# Tuning a nanobody interface against the toxin YoeB

The target is YoeB from a candidate-phyla bacterium, a member of a family of ribonuclease toxins. Its binding site is a stretch of β-sheet bordered by helices and loops, with hydrophobic side chains set among charged ones. Every structure here is modelled, and every effect on binding is computed rather than measured.

Target sequence: MKRFLFSLKFVRKLRDIKHKNKDLGESIRKQLKLFKANPKHQSLRLHKLRGNLKDVWSISVNKSFRLLYTENAGSYYFFDLGFHSEIYER

Starting nanobody: QVQLVESGGGLVQAEGSLRLSCLVSGDTIEDYLMGWYRQAPGKQREFVARIFDPSNTDYADSVRGRFTISKDNSKKTLYLQMGSLQPEDTAVYYCRLLDINGYWGQGTQVTVSS

Modelled complex:
């Protein structure tokens, strides 16, 4: 079973979101739970970023919000999250 | 504003070694996943290595065992120790903080002659 690791930045951003927007916070929690249970579930809409960051994966929380992670031997490494319009892969 | 400046590239013969440095200004680095990428002429930029902390590193298969990534939080510097260099390692090497709004530096050229 792969470990789930979260950067301090990810944790801080998630805490801020839970404070400001309870519904988005719950949606993020739901998608993380689903990823843990079945990382191939289609509602996650997993894809690699395009361009220069093809080693980075994205999980959709809704049409406009994403979680970013890398996958290494033994771990999933969540390092950032944000709105789709803020994600830059170049 | 965060800025990234790569250095330490140069011309080296095959089987040689180089150490690249990436100095970060405008923020601390301990909370960032950081990485090195490289771009050879006519190719797409590719992942080389990334590090969060000494227990959490990863390498592209083509460099595993030859390159070592590290970072020094007090000096705000990311390093790439490159050993057993081969001509196919010739590229511009770029440092990056991996976050949603991260930027690329200008890169440092590494040229490995046979």
């Amino acid at each position: 079973m792969k470990r789930f690791l979260f950067s301090l930045k990810f944790v801080r951003k998630l805490r801020d979101i839970k404070h400001k927007n309870k519904d988005l916070g719950e949606s993020i929690r739901k998608q993380l739970k689903l990823f843990k249970a079945n990382p191939k579930h289609q509602s996650l809409r997993l894809h690699k970023l395009r361009g220069n960051l093809k080693d980075v994966w994205s999980i959709s929380v809704n049409k406009s919000f994403r979680l970013l992670y890398t996958e290494n031997a033994g771990s999933y490494y969540f390092f950032d999250l944000g709105f789709h319009s803020e994600i830059y892969e170049r | 504003q965060v800025q990234l400046v790569e250095s330490g590239g140069g011309l080296v013969q095959a089987e040689g070694s180089l150490r690249l440095s990436c100095l970060v200004s405008g923020d601390t680095i301990e909370d960032y996943l950081m990485g090195w990428y490289r771009q050879a002429p006519g190719k797409q930029r590719e992942f080389v290595a990334r590090i969060f902390d000494p227990s959490n590193t990863d390498y592209a298969d083509s460099v595993r065992g030859r390159f070592t990534i590290s970072k020094d939080n007090s000096k705000k510097t990311l390093y790439l120790q490159m050993g057993s260099l081969q001509p196919e390692d010739t590229a511009v090497y770029y440092c990056r903080l991996l976050d949603i709004n991260g930027y690329w530096g200008q890169g440092t050229q590494v040229t490995v002659s046979s």

Residues are numbered sequentially along each chain, not by an antibody scheme. All edits are in the nanobody, and each mutant is built from and compared with the current lead, initially the starting design.

## 1. Mutant N56I + N101G

N56 in CDR2 grazes the target's R3, L5 and Y77, while N101 in CDR3 brushes target E86. Replacing both is predicted to be strongly deleterious, and the pair is dropped. No reliable pose emerges, and the light original contacts do not show which edit is responsible.

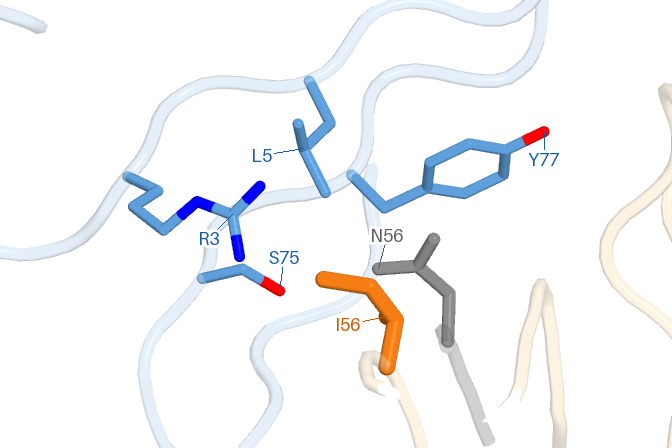
N56I, with the old side chain in gray, the new one in orange and target residues R3, L5, S75 and Y77 in blue. Throughout, dashed lines are the polar contacts of just the one model drawn; some don't hold up in repeat predictions, and the text doesn't count them.

## 2. Mutant F52S + D99V

F52 in CDR2 rests on target S7 and Y77. D99 in CDR3 forms a salt bridge with target K9 but lies near the like-charged target D80. The combination is predicted to be neutral, so the current lead stays. S52 packs against and hydrogen-bonds to Y77, V99 packs on K9, and the nanobody's N101 settles against target E86. These gains may offset the lost ring and salt bridge.

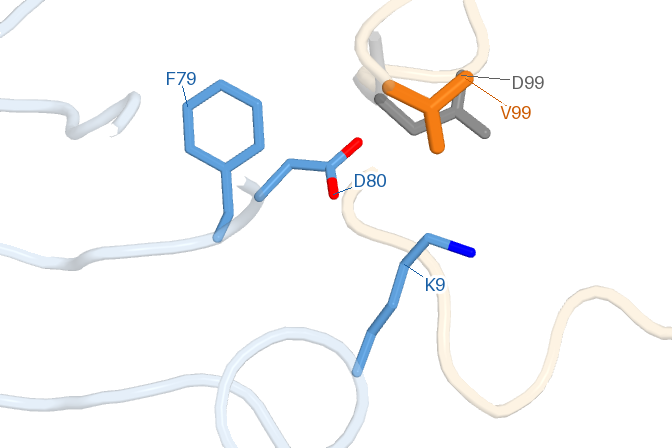
D99V beside target K9, F79 and D80.

## 3. Mutant F52L

Here the ring lying against target S7 and Y77 gives way to leucine. The edit is predicted to be damaging and is not kept. The mutant cannot be placed with confidence; in this background, leucine may fail to replace what the ring supplies.

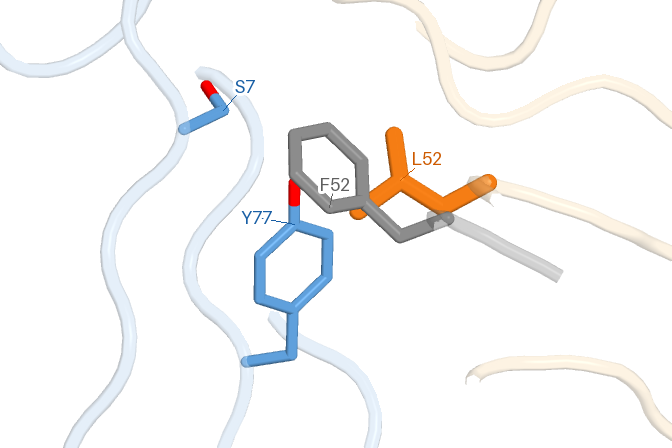
F52L near target S7 and Y77.

## 4. Mutant F52N + D99Y

These edits remove the ring on target S7 and Y77 together with the charge paired with target K9. The prediction is strongly deleterious, and both are discarded. Without a dependable pose the cause is unclear, but the contrast with mutant 2 suggests that the choice of replacements matters.

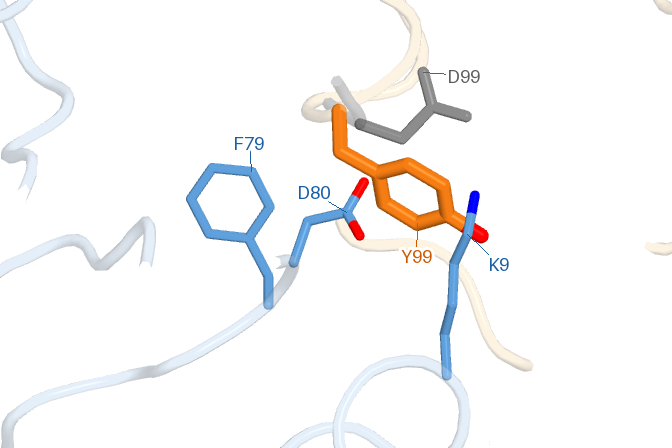
D99Y with target K9, F79 and D80, the mutant overlaid on the earlier design's pose.

## 5. Mutant L98F

L98 in CDR3 packs against target F79. Phenylalanine here is predicted to be strongly beneficial, and this mutant becomes the current lead. F98 reaches both T70 and F79 on the target, probably because a broad ring covers more of the sheet. The nanobody's R50 gains a hydrogen bond to target T70, and its R96 a salt bridge to target D55. Framework residues Q44, R45 and F47 lose their contacts.

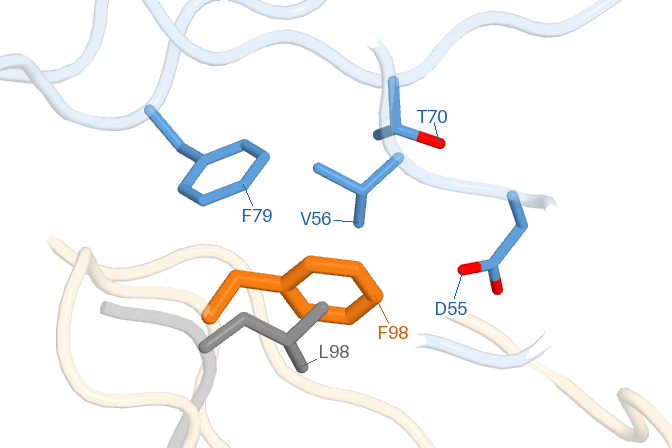
L98F among target D55, V56, T70 and F79.

## 6. Mutant L33S

In the current lead, L33 of CDR1 leans on target Y77. Shortening it to serine is predicted to be severely damaging, so leucine remains. The pose becomes uncertain, plausibly because a small polar group cannot provide hydrophobic cover for the target's aromatic surface.

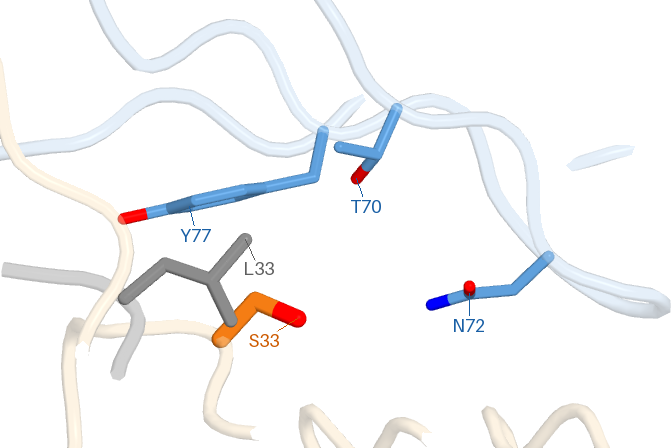
L33S with target T70, N72 and Y77.

## 7. Mutant R96L

R96 in CDR3 makes a salt bridge with target D55. The exchange for leucine is predicted to be deleterious and is rejected. L96 only skims target L53. The three framework contacts lost in mutant 5 return, while the nanobody's N56 and I100 release target R3 and E86, respectively. A long polar side chain seems better suited to this target loop.

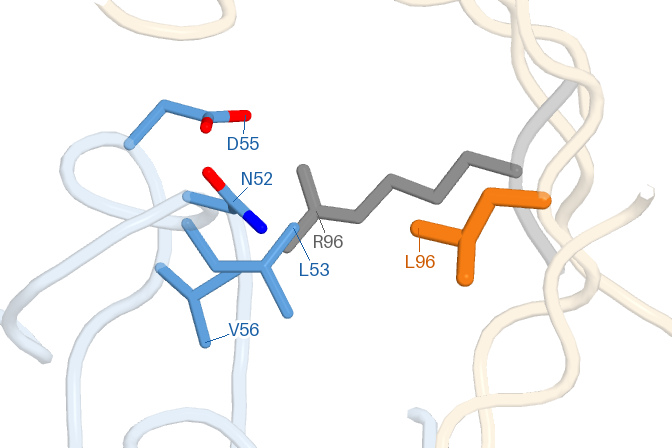
R96L beside target N52, L53, D55 and V56.

## 8. Mutant I100T + Y103V

Both sites lie in CDR3. I100 nestles among target L68, D80, G82, E86 and I87, with a backbone hydrogen bond to D80, whereas Y103 just brushes target R90. Together the edits are predicted to be damaging, and neither is retained. The pose shifts, leaving T100 with faint contacts and V103 with no steady partner. CDR1 gains contacts with target S7 and L8, but the nanobody's Y37, N56 and D58 each lose one. Lost isoleucine packing is a plausible cause, though it is not isolated.

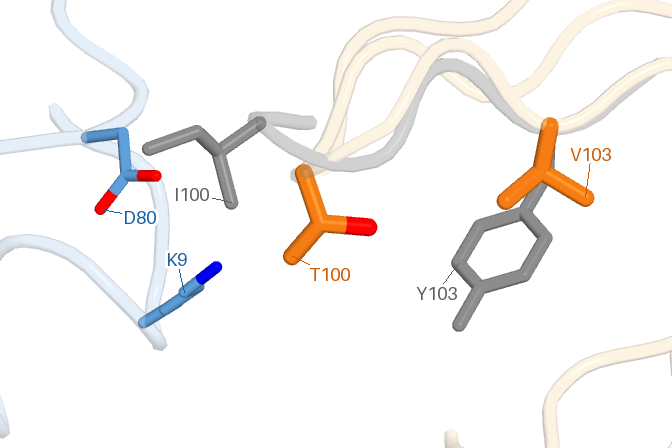
I100T + Y103V with target K9 and D80, the old binder overlaid on the new pose.

## 9. Mutant N101D

N101 now lies against target R90. Making it acidic is predicted to be strongly deleterious, and the current lead is unchanged. No trustworthy pose results. Although aspartate could pair with arginine, repulsion from nearby target E86 and E89 may outweigh that attraction.

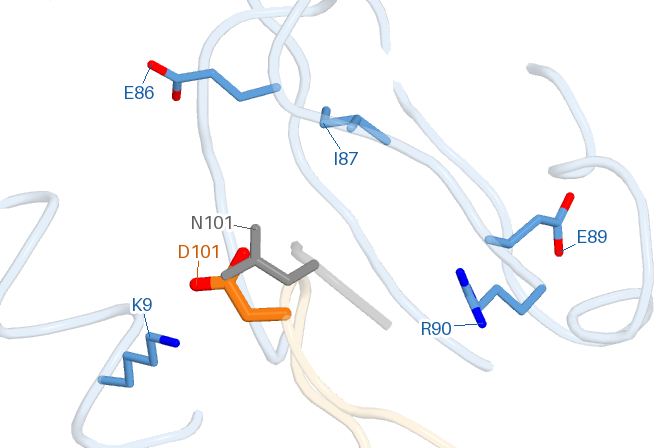
N101D amid target K9, E86, I87, E89 and R90.

## 10. Mutant Y103R

Y103 has only a glancing contact with target R90. Arginine in its place is predicted to be advantageous, making this the current lead. R103 sits near the like-charged R90, and the nanobody's R50 loses its hydrogen bond to target T70, so the direct contacts do not explain the gain. One possible contribution is that the nanobody's D99 is no longer close to target D80.

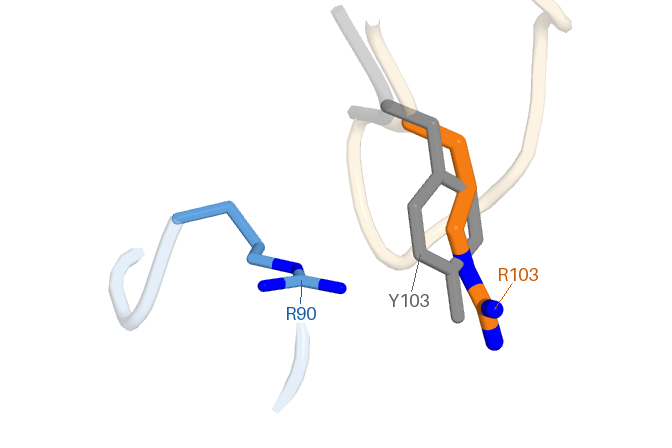
Y103R next to target R90.

## 11. Mutant R50I

R50 in CDR2 forms a salt bridge with target D55, packs on target T70 and hydrogen-bonds to the backbone of target E71. Isoleucine is predicted to be severely damaging and is not adopted. I50 hardly reaches target T70 and N72, and the nanobody's D58 slips from target N72 to A73. The site appears to need arginine's length and hydrogen-bond donors.

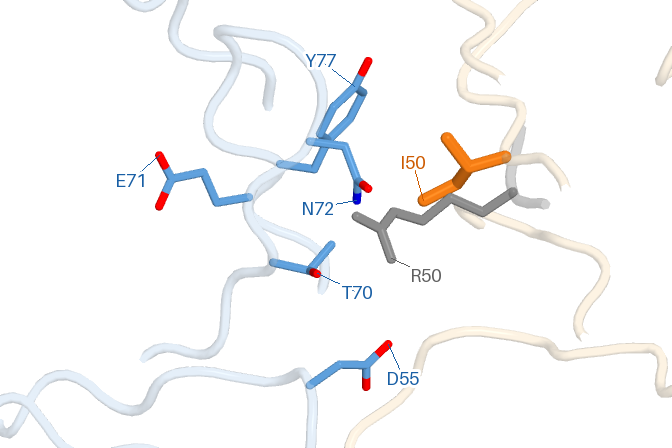
R50I with target D55, T70, E71, N72 and Y77.

## 12. Mutant G102S

G102 in CDR3 has no steady partner on the target. Adding a serine side chain is predicted to be strongly deleterious, so glycine stays. S102 finds no partner either, and the nanobody's D31 loses a backbone hydrogen bond with target K9. The effect is probably indirect, since glycine permits loop shapes that other residues adopt poorly.

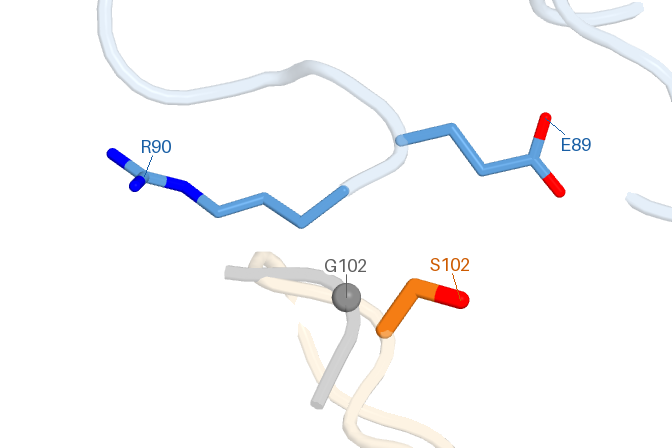
G102S in the vicinity of target E89 and R90.

## 13. Mutant F98L

F98 spans target T70 and F79, and this edit restores the original leucine. The reversion is predicted to be severely damaging and is set aside. No convincing pose remains, which agrees with mutant 5 and supports a need for the ring's broader coverage.

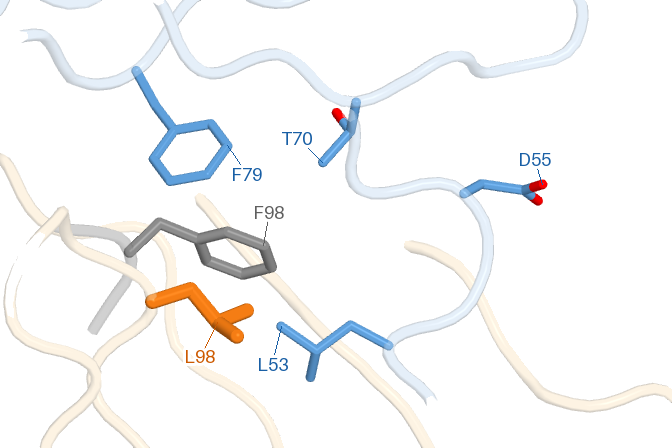
F98L with target L53, D55, T70 and F79.

## 14. Mutant D31M

D31 in CDR1 packs on target L8 and K9, bonds backbone to backbone with K9, and forms a salt bridge with target R12. Methionine is predicted to be strongly deleterious, so aspartate is retained. In a shifted pose, M31 packs on and backbone-bonds to L8 but has no link to R12. The nanobody's Y32 rearranges its contacts, and its L33 and R50 come off target F79 and T70, respectively. The salt bridge may help position the whole interface.

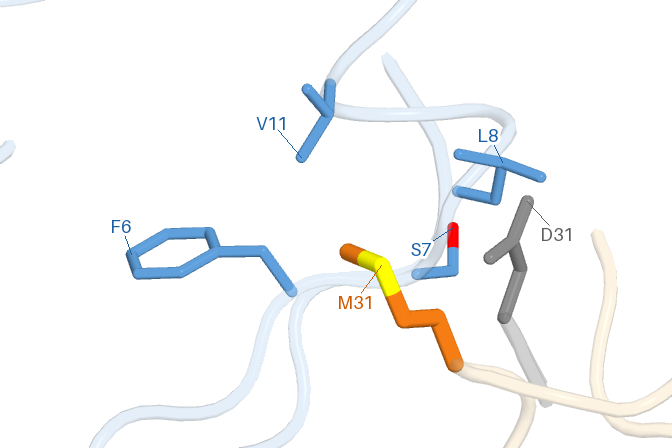
D31M with target F6, S7, L8 and V11, the old binder overlaid on the new pose.

## 15. Mutant D99R

In the current lead, D99 makes only faint contact with target F79 and D80. Reversing its charge is predicted to be severely damaging, and the edit is abandoned. R99 remains just as loosely engaged, forming no salt bridge with D80, while the nanobody's F52 loses target Y77. Repulsion from target K9 is conceivable, but the contacts do not account for so large an effect.

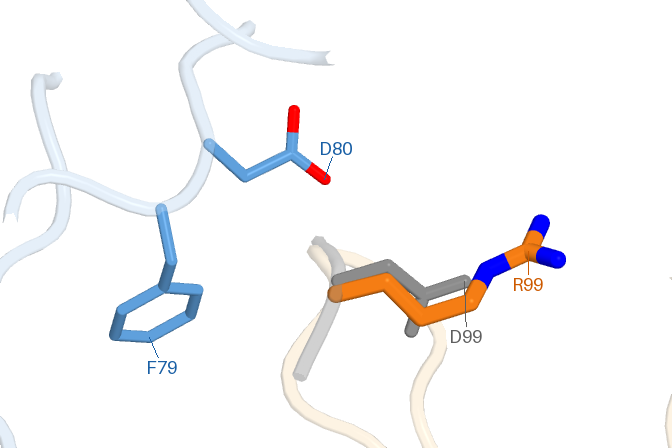
D99R near target F79 and D80.

## 16. Mutant N56D

N56 now hydrogen-bonds to target R3 and packs on target L5. The prediction for aspartate is strongly deleterious, and asparagine stays. D56 does form a salt bridge with R3, but the L5 contact disappears. An ion pair may not repay the cost of placing a charge beside hydrophobic surface.

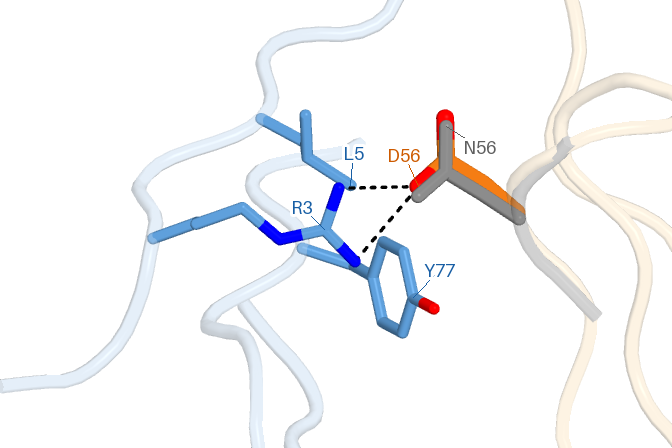
N56D beside target R3, L5 and Y77.

## 17. Mutant F52L + R103Y

F52 covers target L5, F6, S7 and Y77, while R103 lies near the like-charged target R90. The two edits together are predicted to be beneficial, and this mutant becomes the current lead. L52 packs only on S7, and Y103 has no steady contact. Elsewhere, the nanobody's R96 and W104 gain hydrogen bonds to the backbone of target N52, though its D99 again approaches target D80.

The new lead differs from mutant 5 only by F52L, the edit predicted to be damaging in mutant 3. Its effect therefore seems to depend on F98, whose presence may let a smaller residue 52 improve the overall seating.

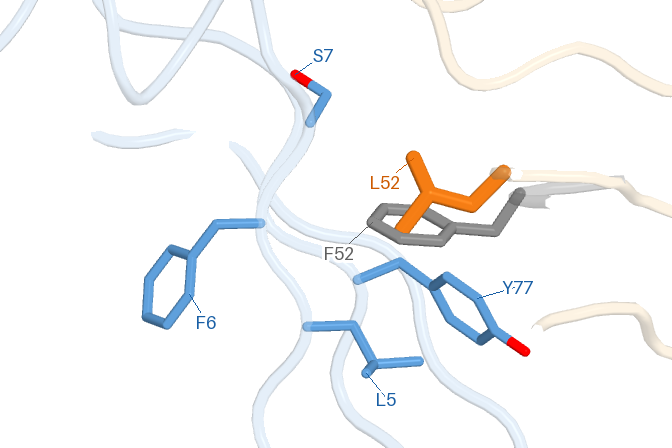
F52L with target L5, F6, S7 and Y77.

## 18. Mutant F98M

F98 still rests on target T70 and F79. Flexible methionine is predicted to be deleterious and is not carried forward. M98 keeps F79 but misses T70, as the original leucine did. The nanobody's R50, R96 and W104 trade hydrogen bonds to the target backbone for contacts with target D55 and L53. Hydrophobicity alone appears insufficient without the ring's shape.

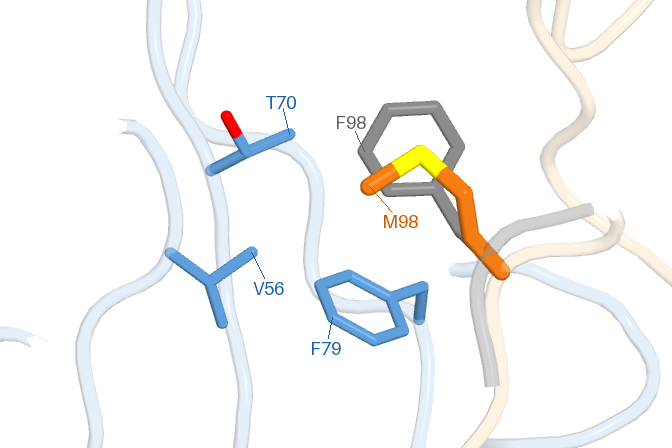
F98M with target V56, T70 and F79.

## 19. Mutant D99I

D99 sits close to the like-charged target D80. Substituting isoleucine is predicted to be damaging, so the current lead stands. I99 merely grazes target F79 and D80. The nanobody's Q44 regains a hydrogen bond to target K54, but its R96 and W104 lose theirs to the backbone of target N52. Those losses may outweigh any relief of repulsion.

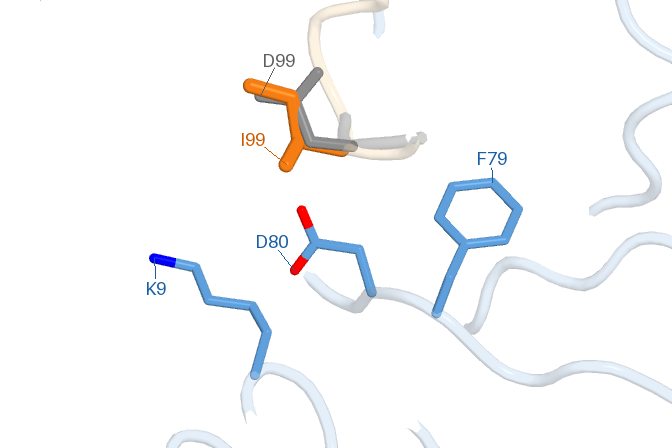
D99I near target K9, F79 and D80.

## What the target favors

The best design overall is mutant 17, which differs from the start by F52L + L98F. It is predicted to bind far better than the starting nanobody, with a confidently modelled interface.

Final nanobody: QVQLVESGGGLVQAEGSLRLSCLVSGDTIEDYLMGWYRQAPGKQREFVARILDPSNTDYADSVRGRFTISKDNSKKTLYLQMGSLQPEDTAVYYCRLFDINGYWGQGTQVTVSS

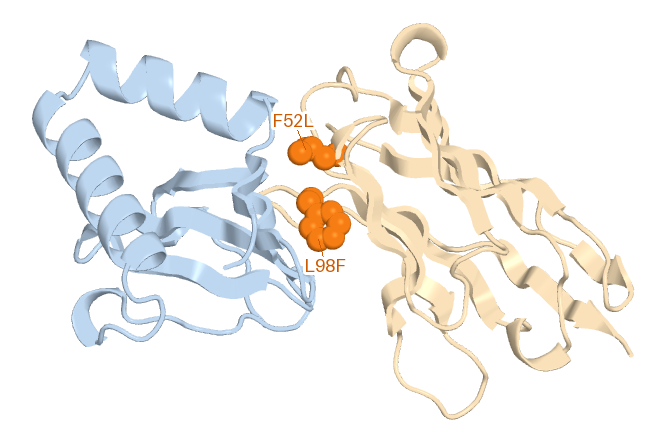
The final complex, with the target in pale blue, the nanobody in pale orange and the side chains that differ from the start as orange spheres.

The predictions favor a hydrophobic core on the target's sheet. The nanobody supplies an aromatic ring at 98 over target T70 and F79, and leucine at 33 against target Y77 and F79. Its I100 fills the patch around target L68 and I87, although that position is tested only in a pair. Leucine at 52 is preferred over phenylalanine only alongside F98.

Around this core, the models favor polar anchors: an acid at 31 facing target R12, arginine at 50 reaching target T70 and E71, and arginine at 96 bonding to the backbone of target N52 and K54. Framework Y37 and W104 also hold that target loop but are untested. Uncharged asparagine is preferred at 56 and 101, glycine at 102, and aspartate over arginine or isoleucine at 99.

The predictions argue against shrinking the core residues at 33 and 98, replacing the charged anchors with hydrophobic side chains, or adding a charge merely because an opposite one lies nearby on the target.